Substitutions in a minibinder against bacterial dihydrolipoyl dehydrogenase

Target sequence: MDYRLLMSVVFSDPQAAVVGLTEQEAKARNIPVIAAGYPFNDHESMIMDVRDGFVKLLADPRTGEILGGCCVGPHGGELIHEVTVAMAKRMTVAEFAATPHYHPTLAEIWTYPAEELAERVAG

Starting binder, 66 residues: SLIYRFVVEGTEYASDNEELARIAREVLKIFPAFFPDASPEELARLFMRLYPRQFPGAELRVVKRN

Modelled complex:
Amino acid sequence: MDYRLLMSVVFSDPQAAVVGLTEQEAKARNIPVIAAGYPFNDHESMIMDVRDGFVKLLADPRTGEILGGCCVGPHGGELIHEVTVAMAKRMTVAEFAATPHYHPTLAEIWTYPAEELAERVAG
Amino acid sequence: SLIYRFVVEGTEYASDNEELARIAREVLKIFPAFFPDASPEELARLFMRLYPRQFPGAELRVVKRN
Repeated sequence: MDYRLLMSVVFSDPQAAVVGLTEQEAKARNIPVIAAGYPFNDHESMIMDVRDGFVKLLADPRTGEILGGCCVGPHGGELIHEVTVAMAKRMTVAEFAATPHYHPTLAEIWTYPAEELAERVAG
Repeated sequence: SLIYRFVVEGTEYASDNEELARIAREVLKIFPAFFPDASPEELARLFMRLYPRQFPGAELRVVKRN
């Protein structure tokens, strides 16, 4: 198994899923990363705390390559797989955000952190 | 009474719900991975905000070392 693509899923309600490098691991290993997240309980005013879950993505700050991700929320174990597939092809956050995500779906949540990180990639 | 205790990343937690303790033991390993600056108390509160339907009325607290 390619450990770069190692996934873990806790089948709780909501499910918690992770793939690849974490912020904690990157910090411990002095690996430069950029990270962004987005809550499932999106509201125009953002007047509520995170209650339904969230997603996060990690990327290489120079290239934008996706290095890891996390999903805690509805169908988290299913939602994490598109990140794993993107990482298998070494996609960048810009490429991932540009890939169509149907509206409305749960999976479209990934576009928000991907777009944010694409703007933050050096240059 | 918070009799179900477990340790994650050197922090001891306690709950009054056995299933909560089992699930939290696994989920709280994930939280600091993506919130490295959060305190154990903040992570416990985050867990309880995200899992209210699975464990209604349950408590989760950080235990100070004696």

The site on dihydrolipoyl dehydrogenase was a largely nonpolar set of strands, including target V10, A16, V18, F54 and C70. Around it lay the target's S12–P14 loop, its V50–G53 loop and a helix bearing E23, Q24 and K27. The binder met this surface with two helices and the loop between them.

All structures, and all verdicts on whether binding rose, fell or held, were computed rather than measured. Each round altered the baseline, meaning the best design so far. Residues belong to the binder unless marked as the target's.

1. The first round combined V27Y+F34Y+F35V+R49V. V27 had touched target V10 and A16, F34 a patch including target V18, L58 and C70, F35 target F54 and K56, and R49 the backbone of target V50. Per the model, the set probably impaired recognition, and it was dropped. No reliable pose emerged, so contacts could not explain the loss.

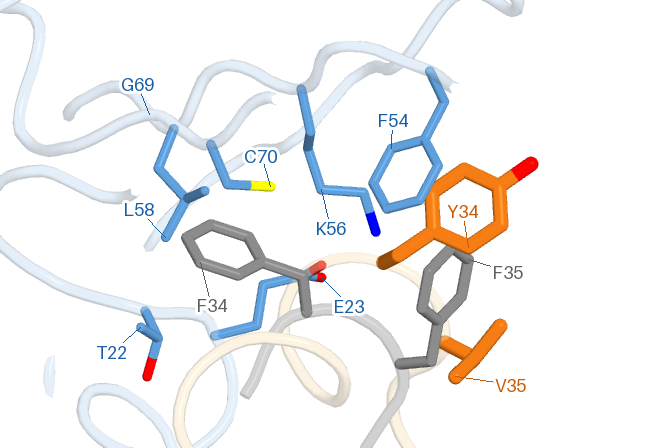
F34Y and F35V near target F54, K56 and C70, with old side chains gray, new ones orange and target residues blue. Throughout, dashed lines are the polar contacts of just the one model drawn; a bond that most other predictions lack is treated as absent in the text.

2. Next came I30E+F34Q+P36Y+R49Y. I30 had rested on target A16 and P36 on target E23, while F34 and R49 held the contacts just described. The resulting complex showed poorer predicted binding, and the baseline stood. The binder could not be placed with confidence, but polar side chains at 30 and 34 may have suited the nonpolar strands badly.

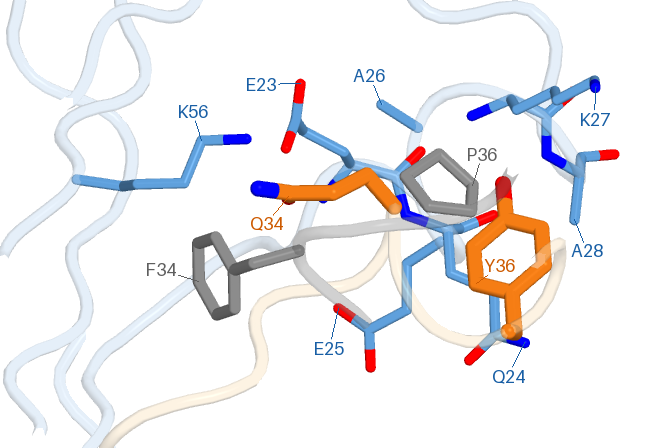
F34Q and P36Y, with the variant laid onto the earlier pose, near target E23, Q24, K27 and K56.

3. I30L+A33T+F35V+R49E revisited three positions and added A33, which had lain against target T22 and made backbone hydrogen bonds with target E23 and Q24. This binder was expected to attach about as firmly as the baseline and was not kept. Its pose shifted: L30 reached target V18, F54 and C70, T33 hydrogen-bonded to target E23, E49 met target R51, and V35 had no lasting partner. Gains and losses plausibly cancelled.

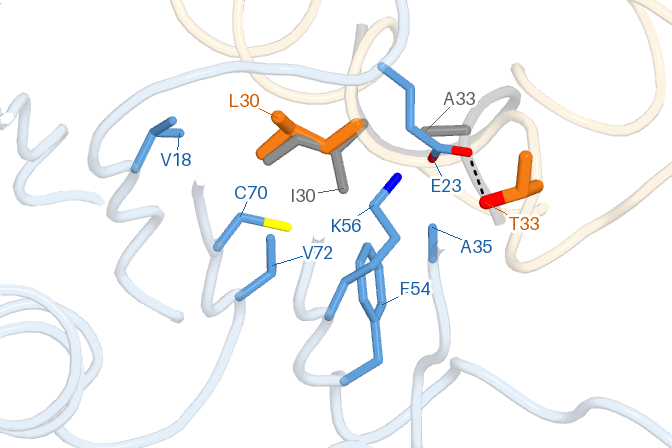
I30L and A33T, with the old binder laid onto the new pose, near target V18, E23, F54 and C70.

4. E26A+R49A+L50R+Y51K fell mostly on the second helix. E26 had touched target V10, R49 target V50, and L50 target V50, R51 and F54; Y51 had lain along the target's S12–P14 loop, hydrogen-bonding to it. Predicted affinity was lower, so the baseline remained. The pose was uncertain, though added positive charge near target R51 and loss of the tyrosine ring were both possible causes.

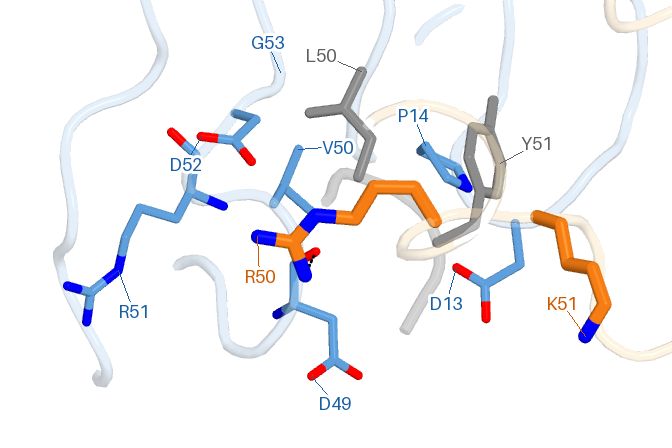
L50R and Y51K near target D13, P14, V50 and R51.

5. In F31L+P32A+F34M+P52R, only F34 had been well engaged. F31 had grazed target V72, P32 had grazed target Q24, and P52 had lacked a steady partner. The calculation suggested that these substitutions helped binding greatly, and the variant became the baseline. L31 settled against target F54, M34 kept target T22, K56 and C70, and R52 formed a salt bridge with target D52. L50 moved onto target G53 and V72. Flexible nonpolar side chains may have fitted better, and replacing two prolines may have steadied the helices, but no substitution was tested alone.

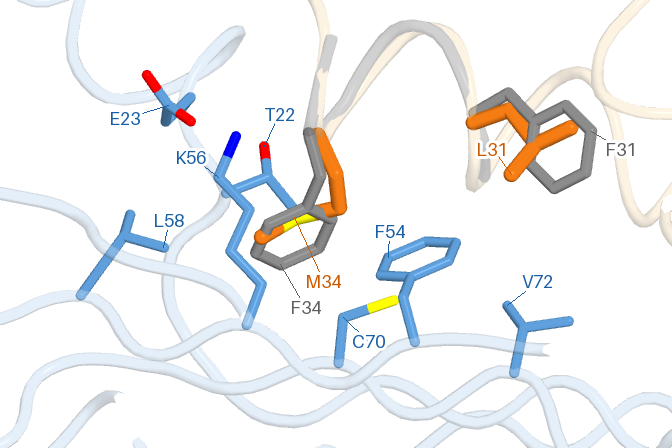
F34M and F31L near target T22, F54, K56, C70 and V72.

6. E9L+I30V+M34E+R52H followed. E9 had hydrogen-bonded to target Q24, I30 had covered target A16 and V18, and M34 and R52 had held their round 5 contacts. Computationally, the variant bound less well than the baseline and was discarded. L9 and H52 lost their partners, whereas V30 kept its own. E34 gained a salt bridge with target K56 but sat near target E23, so repulsion and the cost of burying a charge may have outweighed that gain.

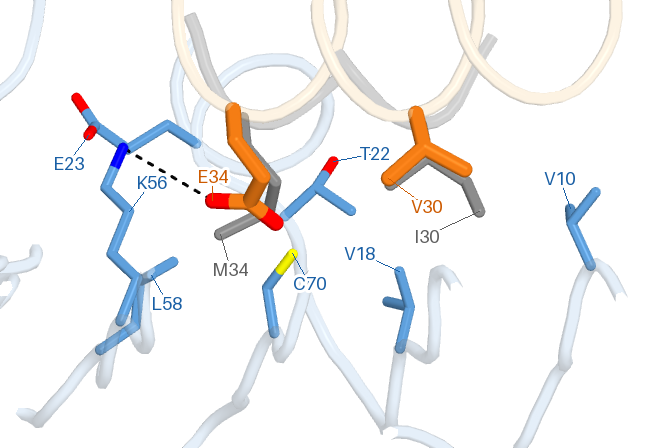
M34E and I30V near target V18, T22, E23 and K56.

7. A33Y+Y51L enlarged the alanine beside target T22 and replaced the tyrosine spanning target S12–P14 and V72. According to the model, recognition probably suffered severely, and the baseline stayed. Y33 touched target T22 and Q24, while M34 lost target T22. L51 retained only target P14 and made no hydrogen bonds. Crowding at 33, a poorer grip at 51, or both could have been responsible.

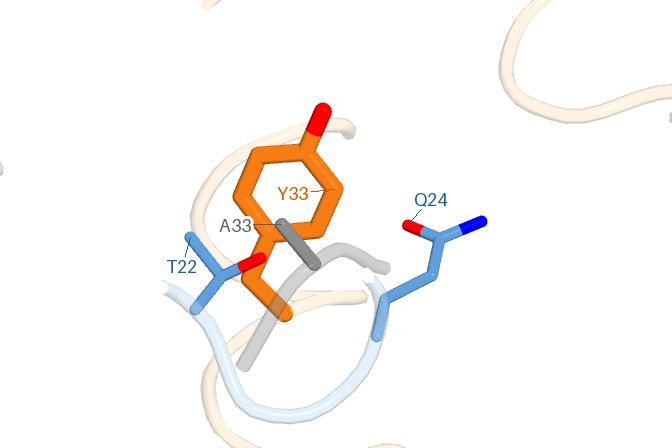
A33Y beside target T22 and Q24.

8. Y51E+R53K changed the same tyrosine along with R53, which had no regular contact. The modelled complex showed impaired binding, and the pair was rejected. E51 hydrogen-bonded to target S12 and the backbone of target D13 but lost the ring's packing, while K53 stayed unengaged. This suggested that hydrogen bonds alone were not enough at 51.

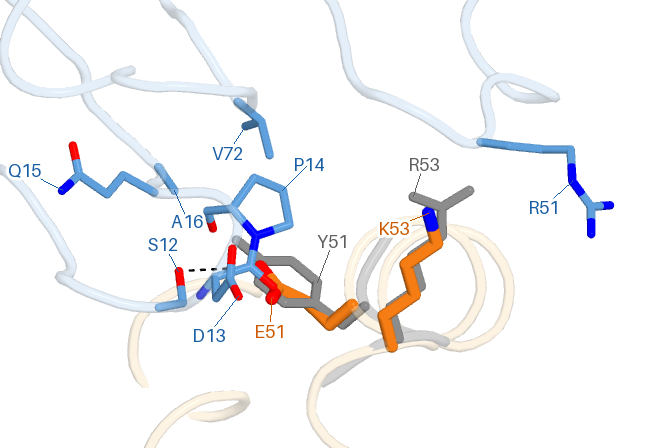
Y51E and R53K near target S12, D13, P14 and R51.

9. D37T+Y51R replaced Y51 again, together with the aspartate that had formed a salt bridge with target K27. The binder was predicted to attach far less firmly and was set aside. It had no dependable pose; removing both a charge pair and the ring against the target loop was a plausible cause.

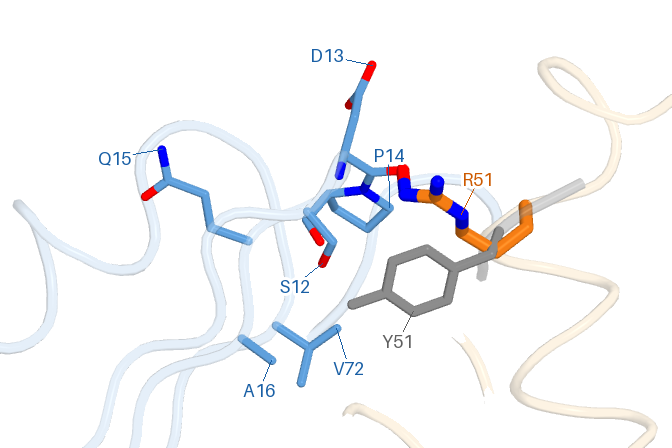
Y51R near target S12, D13, P14 and V72.

10. I30M+R52T altered the isoleucine over target A16 and V18 and the arginine paired with target D52. Computed affinity was similar, leaving the baseline in place. M30 extended to target S8 and V10 as well, and T52 lost contact. Either the wider packing offset the missing salt bridge, or neither mattered much.

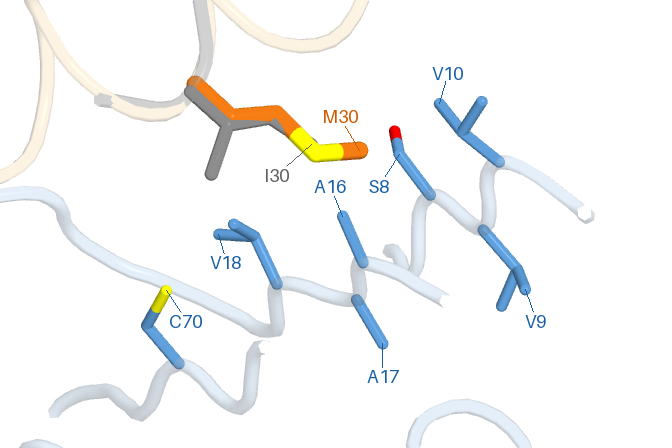
I30M near target S8, V10, A16 and V18.

11. Before E26Y+L50S, E26 had leaned on target V10 and L50 on target G53 and V72. The pair seemed neutral for predicted binding and was not adopted. Y26 still met target V10, while S50 only brushed its surroundings. New contacts of F35 with target K56 and L46 with target F54 may have compensated.

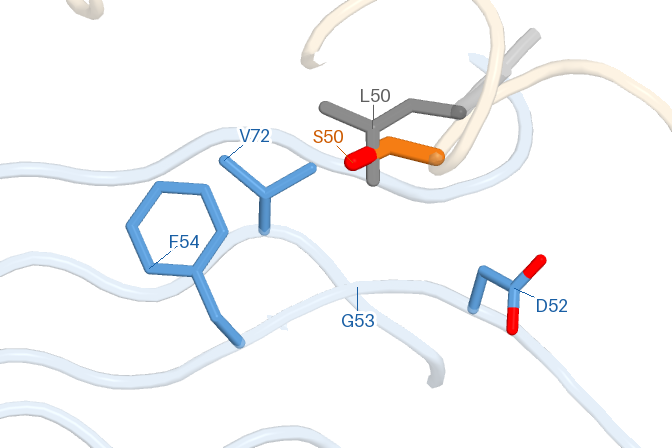
L50S near target D52, G53, F54 and V72.

12. I23R+E26M+A33L+M34Y ran along the first helix, where I23 had touched target S12, E26 target V10, and both A33 and M34 target T22. In the computation, this variant bound far less favorably than the baseline, which was retained. No trustworthy pose was available to explain why, although tyrosine at 34 and a bulky residue at 33 had each appeared in earlier losses.

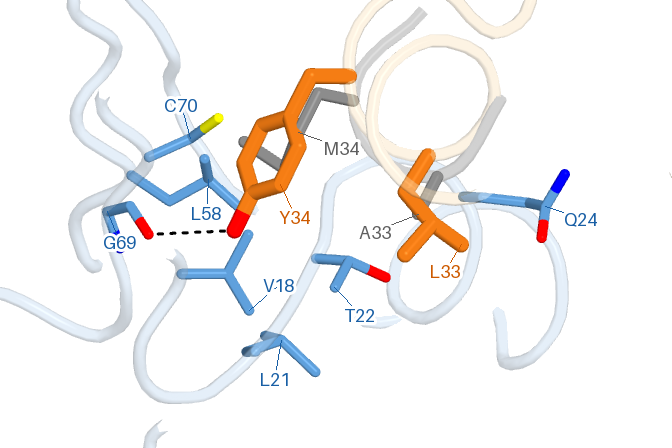
M34Y and A33L near target V18, T22, Q24 and C70.

13. I23Y+I30Y put rings in place of the isoleucines at target S12 and at target A16 and V18. The model indicated that recognition was probably much impaired, and neither was kept. Y23 added target V10 and F11, Y30 added target S8 and V10, and R52 lost its salt bridge. The contacts did not readily explain so large a drop; perhaps two rings crowded the same strand.

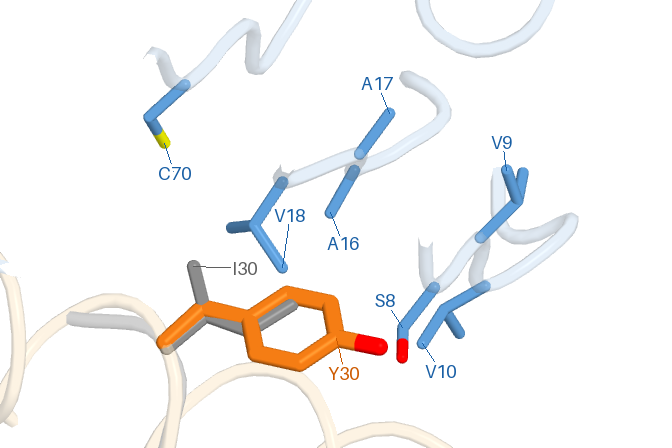
I30Y near target S8, V10, A16 and V18.

14. E9D+A38S involved two loop residues: E9 had hydrogen-bonded to target Q24, and A38 had made no consistent contact. The complex showed improved predicted binding, and this variant became the baseline. D9 kept the hydrogen bond, S38 skimmed target M48, and L50 lost target G53. These small changes left the gain unexplained, though a shorter side chain can give up less freedom on bonding.

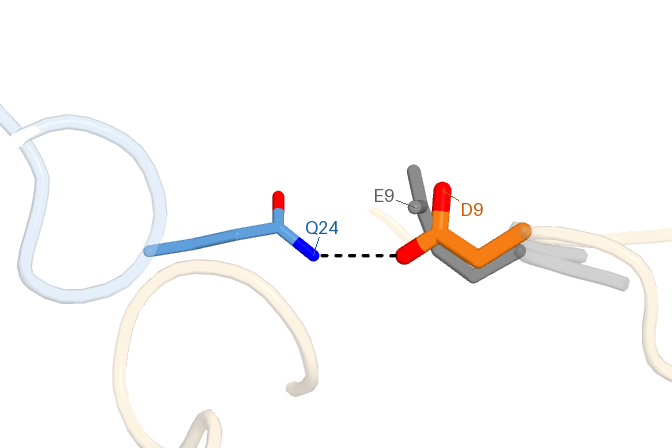
E9D beside target Q24.

15. M34W+R52A exchanged the methionine against target T22, K56 and C70 and the arginine that by now engaged target R51 and D52. The binder was expected to hold on with about equal firmness, so the baseline was unchanged. W34 additionally reached target L58, G68 and G69, while A52 fell out of contact. The patch apparently had room for a large hydrophobic ring.

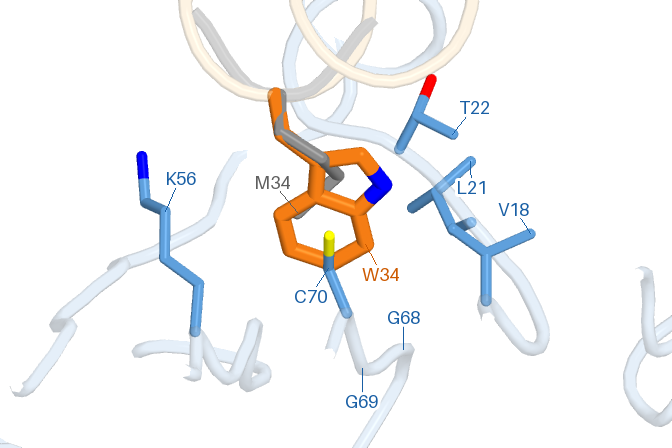
M34W near target T22, K56, G68, G69 and C70.

16. I30W+A32T changed I30, over target A16 and V18, and A32, at the fringe of target Q24. Modelled affinity stayed close to that of the baseline, which was kept. W30 lay on target S8, V18 and T22, and T32 remained marginal. Bulk at 30 was therefore unlikely to be the whole explanation for round 13.

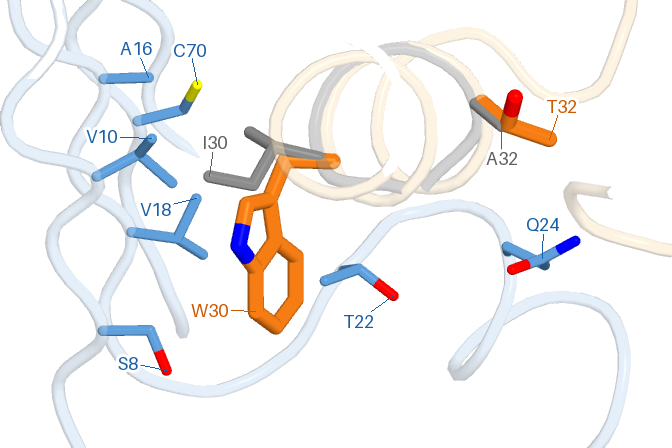
I30W and A32T near target S8, V18, T22 and Q24.

17. S38D+R52H replaced the serine skimming target M48 and the arginine at target R51 and D52. The prediction appeared neutral for binding, and the baseline held. Neither new residue kept a contact, F35 and L46 lost target M48, and R53 came near the like charge of target R51. The contacts did not explain this tolerance, but arginine at 52 again looked dispensable.

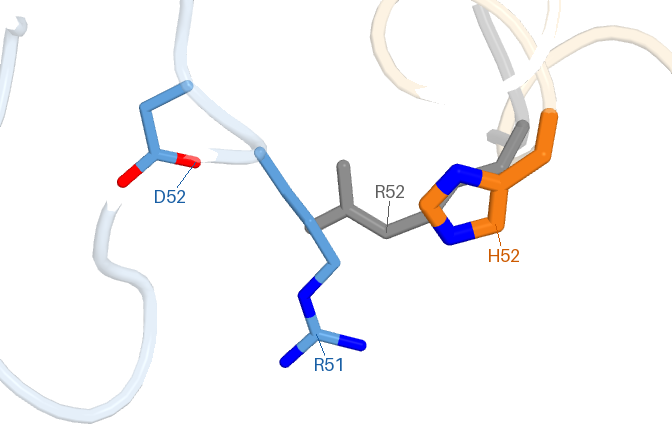
R52H beside target R51 and D52.

The best design was the round 14 variant, carrying E9D+F31L+P32A+F34M+A38S+P52R. It was predicted to bind far better than the starting design, with a confidently modelled interface.

Final sequence: SLIYRFVVDGTEYASDNEELARIAREVLKILAAMFPDSSPEELARLFMRLYRRQFPGAELRVVKRN

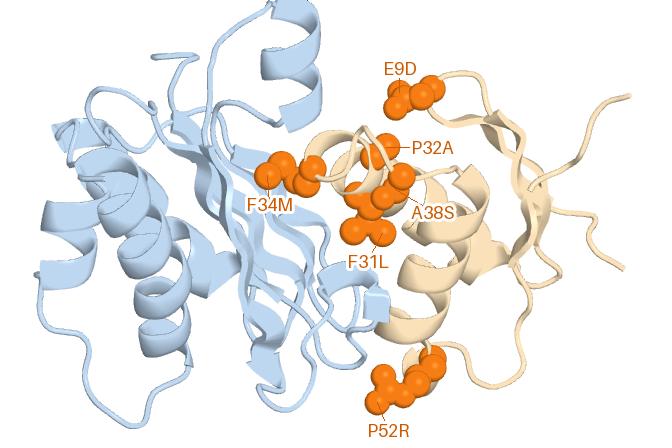
The final complex, with the target pale blue, the binder pale orange and side chains that differ from the start as orange spheres.

The predictions favored a binder that covered the target's strands with nonpolar side chains at 27, 30, 31, 34 and 35. Position 30 accepted leucine, methionine or tryptophan in place of isoleucine. Position 34 accommodated methionine or tryptophan, whereas variants with glutamate, glutamine or tyrosine there all lost ground. Tyrosine at 51 offered both a ring and hydrogen bonds to the target's S12–P14 loop, and every variant lacking it fared worse.

At the rim, the favored design kept a small residue at 33, its backbone bonded to target E23 and Q24, and aspartates at 9 and 37 facing target Q24 and K27. The largest gain included removing the helical prolines at 32 and 52, although the salt bridge from 52 appeared optional. The predictions argued against bulky residues at 33, arginine or tyrosine at 23, and charged side chains at 30 or 34. Because substitutions always came in groups, each of these preferences remains an inference.